Q: A leucine at the end of a helix sits in the middle of this site on adenine phosphoribosyltransferase from Gamasina mites. The binder is an antibody Fv.

Target: MDRVKGLIESYTDFPKKGVQFRDIMPVFRDPEAYTSLLVALQNRISALAPDCAGLVGTESRGFMLAAPLAIRMKLPFIPLRKPGKLPGHVFQKSFEKEYGKDTLEVQAAAIEKGKRYVILDDLLATGGTLKAACDIIKDCEAMIFLLKACCRPPGFPLKFCPDSLPQRGRQEKIILNK

Starting design: VH: QVQLQESGPGLVKPSETLSLTCTVSGGSSSGSVIFWGWIRQPPGKGLEWIGSIGYSGSTNYNPSLKSRVTISVDTSKNQFSLKMNSMTAADTAVYYCARTEYNIEDDDDDDTLIIRDYWGQGTLVTVSS VL: QSALTQPPSVSGAPGQRVAISCTGSSANIEAGFEVHWYQQLPRTAPKLLIYGNSKRPSGVPDRFSGSQSGTSASLVITGLQPEDEADYFCQSWDLPGSVEVFGTGTKVTVL

How should the results be read?

A: Every structure and binding effect here comes from calculation, with nothing measured. Numbering is sequential along each chain. Binder residues are marked VH or VL, and unmarked ones, such as that leucine, L48, are the target's. Each trial is compared with the template, the best design so far.

Q: Trial 1 pairs VH S58N with VL A31D. VH S58 hydrogen-bonds to D51, and the VL A31 backbone to Q42 and R72. What happens?

A: The pair is predicted to weaken binding greatly, and no reliable pose emerges. Larger side chains may crowd these close polar contacts, but either change could be responsible.

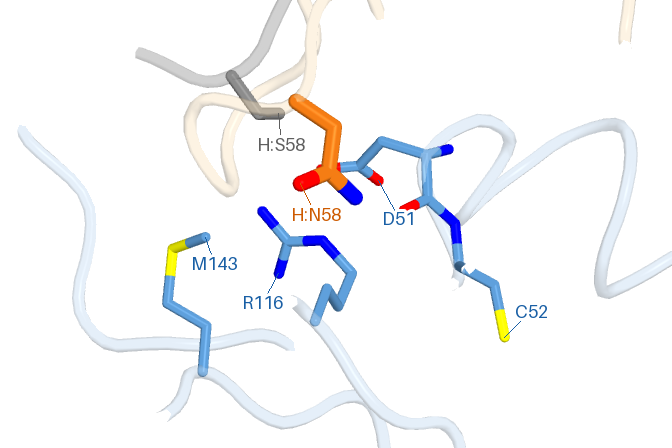
VH S58N overlaid on the template's pose near D51 and R116, with the old side chain gray, the new one orange and target residues blue. In every panel, a dashed line is a polar contact in that particular model; the text goes by what most predictions agree on, which may be fewer bonds.

Q: Trial 2 is VH Y55E, in CDR-H2, where the tyrosine lies against R116 and L165.

A: This is predicted to strengthen binding, and it becomes the template. The glutamate forms a salt bridge with K173 while its backbone hydrogen-bonds to that of I174. Charge pairing probably helps secure the target's C-terminal stretch.

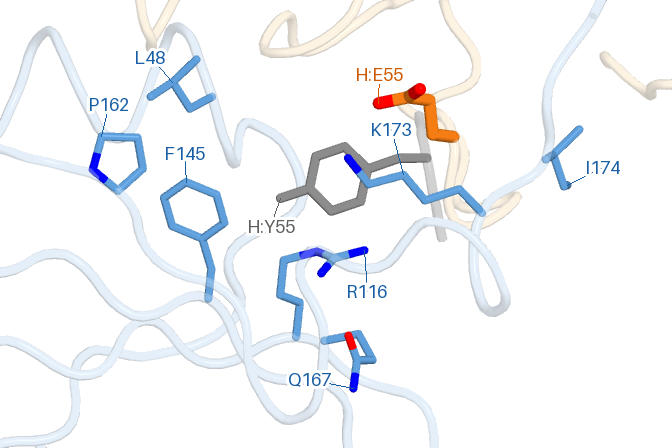
VH Y55E with R116, F145, K173 and I174.

Q: What about VH F35W in trial 3? This CDR-H1 ring rests on L48 and P50.

A: Predicted binding is about the same, so the template stays. Tryptophan meets P50 and D51 instead. VL P96 gains L75 and VL G97 bonds to S46, while VL S98 loses S46 and P50, so gains and losses may cancel.

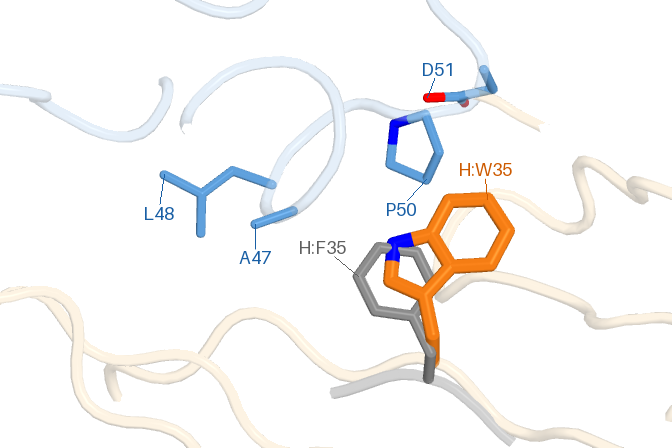
VH F35W beside L48, P50 and D51.

Q: Trial 4 makes VH Y102W, in CDR-H3, where the tyrosine covers A47 and L48.

A: The change is predicted to weaken binding sharply, leaving no dependable pose. The larger indole may not fit against the helix end, though that is only an inference.

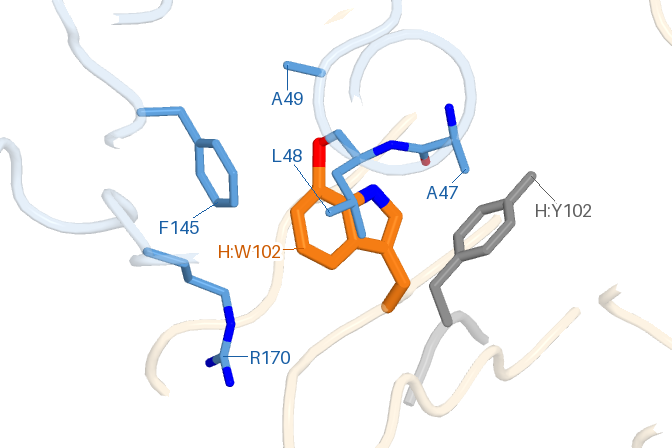
VH Y102W with A47, L48 and F145.

Q: In trial 5, VH W36Y replaces a tryptophan touching I174 and L176.

A: Binding is predicted to change little, and the template is kept. Tyrosine makes no lasting target contact, while VH S58 gains a hydrogen bond to R116. The tryptophan's contacts seem dispensable, or else compensated.

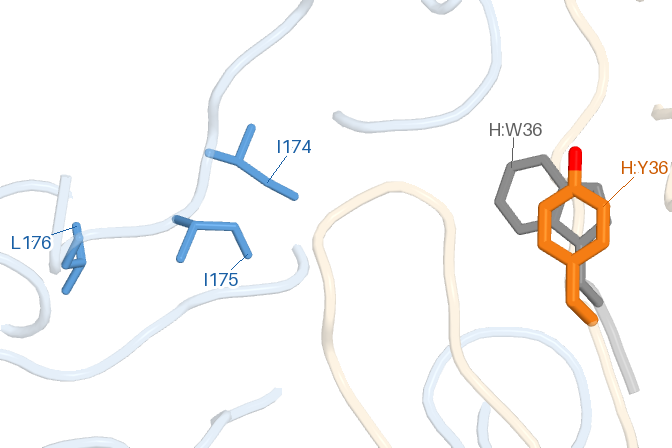
VH W36Y near I174 and L176.

Q: Trial 6 is VL E34D. This CDR-L1 glutamate leans on N43 and hydrogen-bonds to it through the backbone.

A: Shortening it is predicted to weaken binding. Aspartate keeps those contacts and adds a hydrogen bond to N43, but the pose moves. VH E55 trades K173 for R170, and VH V24 and VH W36 lose L176. The local gain apparently does not cover the distant losses.

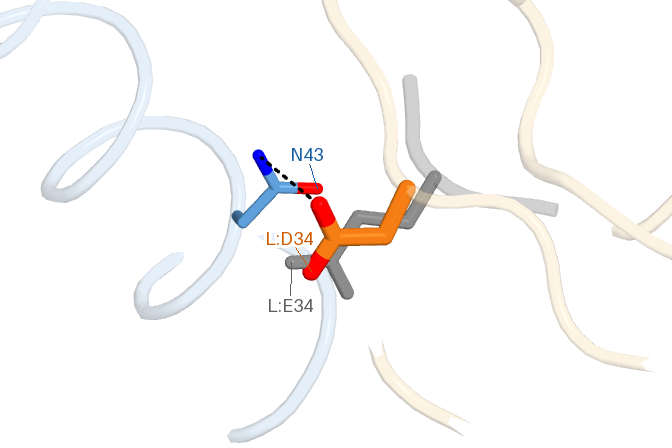
VL E34D next to N43.

Q: Trial 7 tries VH L113E, at a CDR-H3 leucine nestled against R44 and L48.

A: It is predicted to weaken binding severely, with no trustworthy pose. Although R44 offers an opposite charge, a carboxylate is probably a poor partner for L48 and the arginine's hydrocarbon stem.

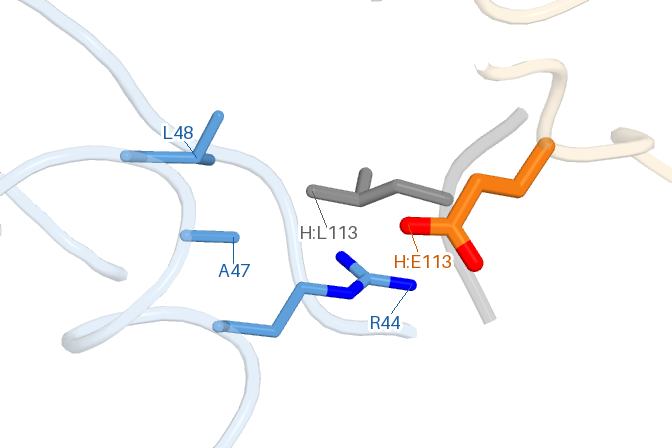
VH L113E overlaid on the template's pose, with R44, A47 and L48.

Q: And VH L113A in trial 8, at the same contact with R44 and L48?

A: This too is predicted to weaken binding greatly, and the placement is uncertain. Alanine is nonpolar but short, which suggests that the position needs enough bulk to reach the helix.

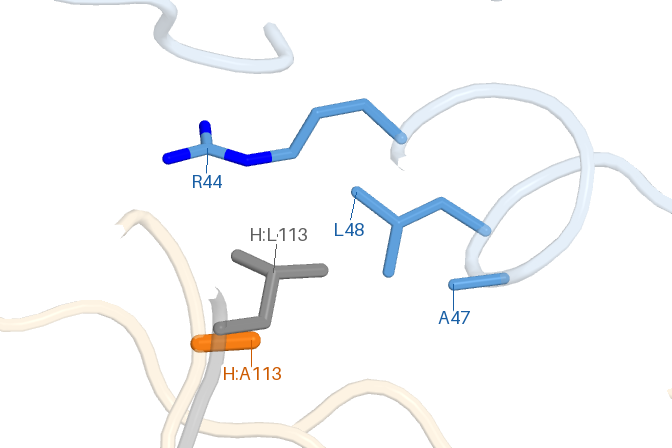
VH L113A overlaid on the template's pose, with R44, A47 and L48.

Q: Trial 9 is VL G32P. The glycine's backbone hydrogen-bonds to N43.

A: Proline is predicted to weaken binding drastically, and no convincing complex forms. It lacks a backbone NH and restricts the loop's shape, either of which could disrupt this close approach.

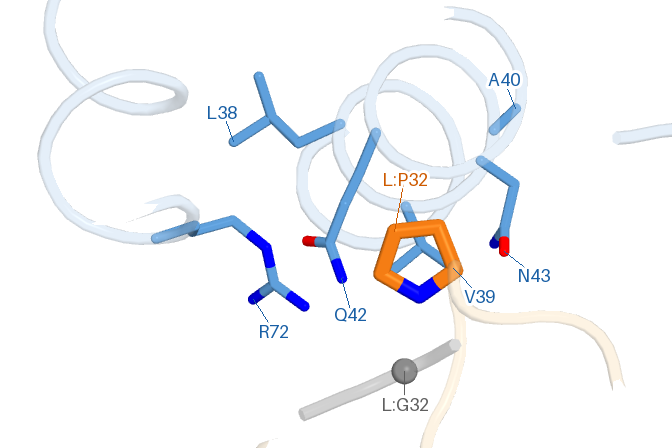
VL G32P overlaid on the template's pose near V39, Q42 and N43.

Q: Trial 10 combines VH S58R and VH D111A. The serine bonds to D51; the aspartate touches M1 and makes a backbone hydrogen bond with R44.

A: Together they are predicted to weaken binding greatly, without a reliable pose. Arginine may be too large despite complementing D51 in charge, or the lost aspartate may matter. Neither is tested alone.

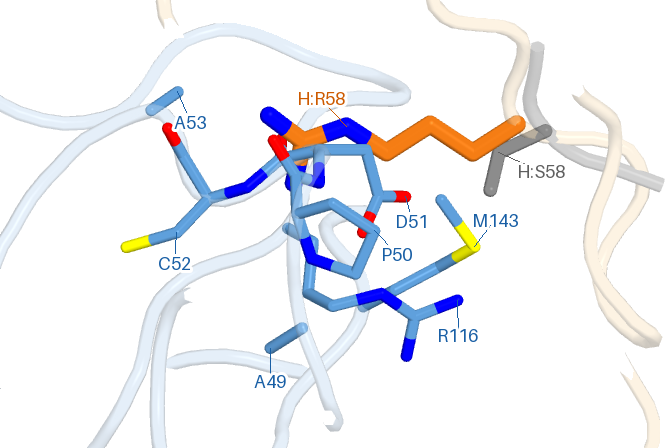
VH S58R overlaid on the template's pose near P50, D51 and R116.

Q: Trial 11 brings VH D108L and VL L95M. The aspartate has a backbone hydrogen bond with K159, and the leucine contacts M73 and K74.

A: These changes are predicted to weaken binding. Methionine keeps M73 and K74, but VH L108 only grazes G155 and F156. VL W93 loses A47 and VL S98 loses S46. Those losses may outweigh a new salt bridge from VH D106 to R152, though the blame cannot be divided.

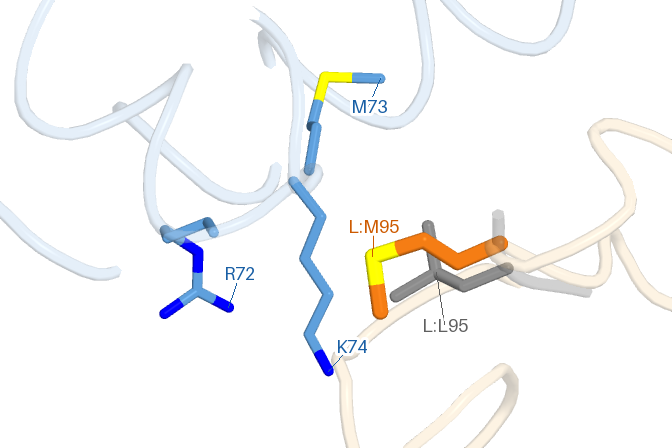
VL L95M with R72, M73 and K74.

Q: In trial 12, VH G27L alters a CDR-H1 glycine that just brushes N177.

A: Binding is predicted to weaken substantially. The leucine finds no stable partner, and the Fv shifts, losing contacts with L176 and K173. Glycine may permit a loop shape that leucine cannot adopt.

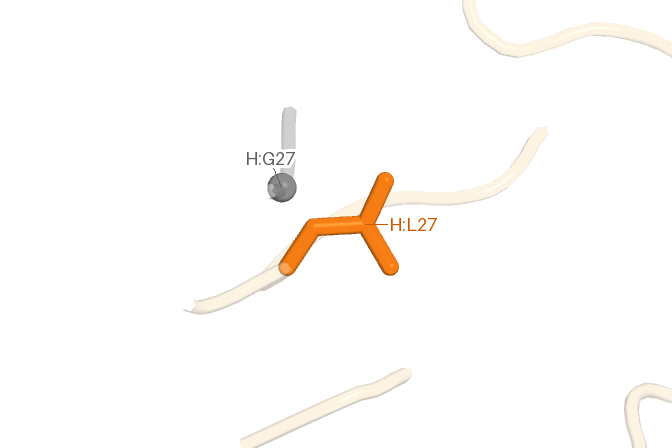
VH G27L, with no target residue near enough to draw.

Q: Trial 13 is VH L113I, again at the leucine against R44 and L48.

A: Isoleucine is predicted to weaken binding, though less than alanine or glutamate. It keeps R44 but loses L48, and new bonds, including a salt bridge from VH D111 to R44, do not compensate. Branching nearer the backbone probably spoils the fit, so shape matters as well as size.

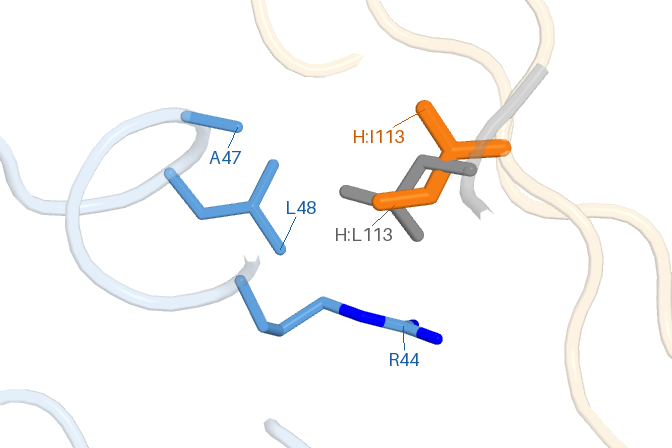
VH L113I with R44, A47 and L48.

Q: Trial 14 makes VH D109F and VL G97F. The aspartate has a backbone hydrogen bond with K5, and the glycine lightly touches M73.

A: The combination is predicted to weaken binding greatly. VH F109 lies against K5, while VL F97 has no consistent partner. The pose slides, contacts with L176 and K173 go, and VH D110 approaches the like-charged D2. Either ring could be driving the displacement.

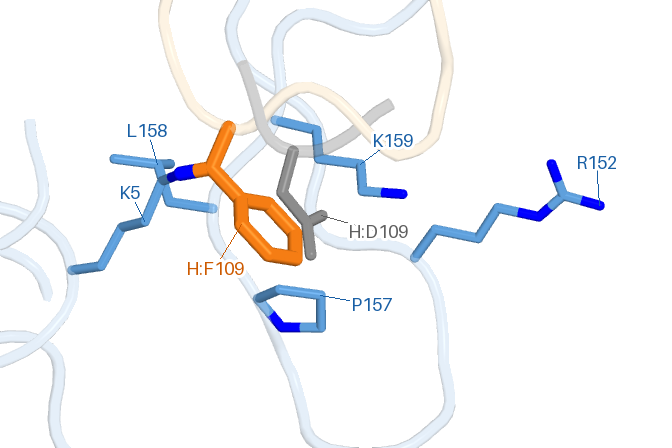
VH D109F near K5, R152 and K159.

Q: Trial 15 joins VH S32L, at a serine skimming K173, with VH L113R, at the contact with R44 and L48.

A: They are predicted to weaken binding heavily, and the pose is unresolved. Arginine would put positive charge beside R44 and remove a leucine already shown to be sensitive. That is a plausible cause, but VH S32L may contribute.

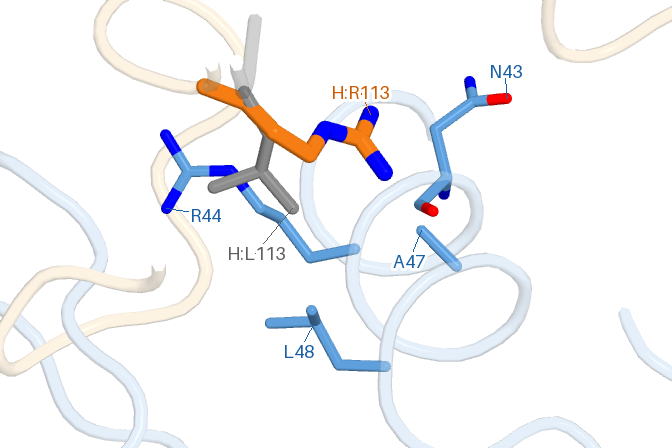
VH L113R overlaid on the template's pose near N43, R44 and L48.

Q: Trial 16 is VH D107R with VH D108E. Both aspartates make backbone hydrogen bonds with K159.

A: Predicted binding stays roughly level, and the template stands. The arginine touches R152, close to the positive charges of both R152 and K159, while the glutamate has no persistent contact. The contacts do not explain this tolerance; this stretch of CDR-H3 may simply be adaptable.

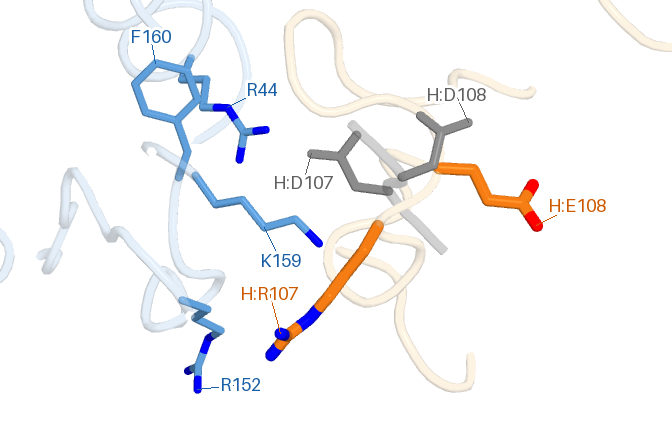
VH D107R and VH D108E with R44, R152 and K159.

Q: Trial 17 pairs VH E55Y with VL W93R. The glutamate bonds with K173 and I174, and the CDR-L3 tryptophan rests on S46 and A47.

A: This pair is predicted to strengthen binding and becomes the template. The restored tyrosine hydrogen-bonds to the L48 backbone and meets F145. The arginine lies along S46 and bonds to its backbone. VL P96 gains L75, although some contacts with L176 and the bond from VL S98 to S46 are lost. Helix ends expose backbone carbonyls, which probably suits both new donors.

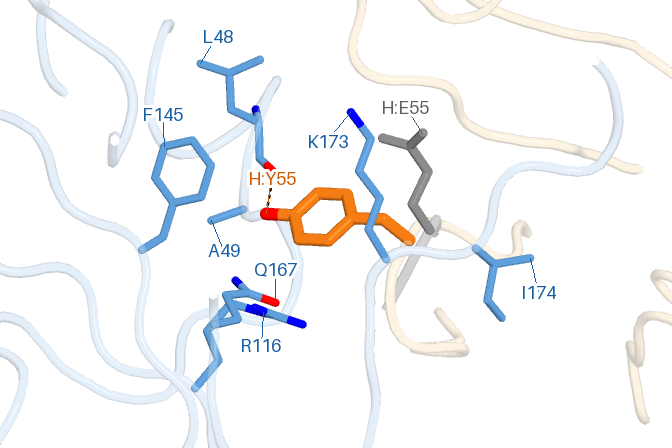
VH E55Y with L48, R116, F145 and K173.

Q: Which design comes out best overall?

A: The one from trial 17: VH: QVQLQESGPGLVKPSETLSLTCTVSGGSSSGSVIFWGWIRQPPGKGLEWIGSIGYSGSTNYNPSLKSRVTISVDTSKNQFSLKMNSMTAADTAVYYCARTEYNIEDDDDDDTLIIRDYWGQGTLVTVSS VL: QSALTQPPSVSGAPGQRVAISCTGSSANIEAGFEVHWYQQLPRTAPKLLIYGNSKRPSGVPDRFSGSQSGTSASLVITGLQPEDEADYFCQSRDLPGSVEVFGTGTKVTVL

It has a confidently modelled interface and is predicted to bind more strongly than the start. With VH Y55 restored, VL W93R is the only difference, so that change accounts for the gain over the start. Its effect alongside VH E55 is untested.

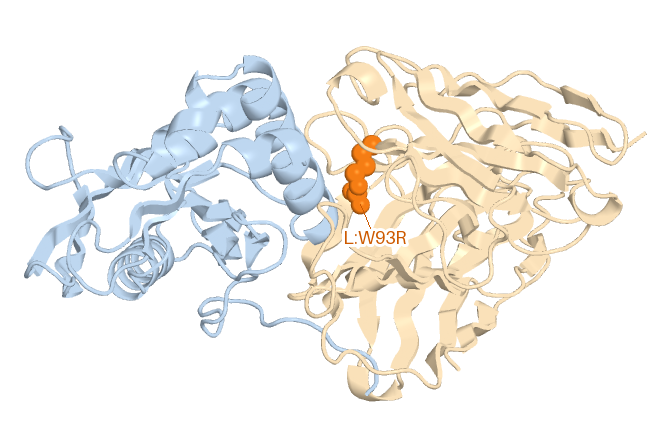
The final complex, with the target pale blue, the binder pale orange and the side chain that differs from the start as orange spheres.

Q: What does this target want from a binder?

A: The predictions favor a closely fitted nonpolar cover around L48: leucine at VH 113, tyrosine at VH 102 and an aromatic ring at VH 35. They favor hydrogen-bond donors at the helix end, notably arginine at VL 93 toward the S46 backbone. VH 55 can use tyrosine toward L48 and F145, or glutamate toward K173.

Along Q42 and N43, they favor keeping CDR-L1 as it is, especially VL G32 and VL E34. VH S58 against D51 is also worth keeping, although its replacements are only tested in pairs. VH 36, VH 107 and VH 108 appear more tolerant of some changes.

The changes to avoid are charge, lost bulk or altered branching at VH 113, tryptophan at VH 102, proline at VL 32 and leucine at VH 27. An extra hydrogen bond or salt bridge is not enough when the surrounding fit suffers.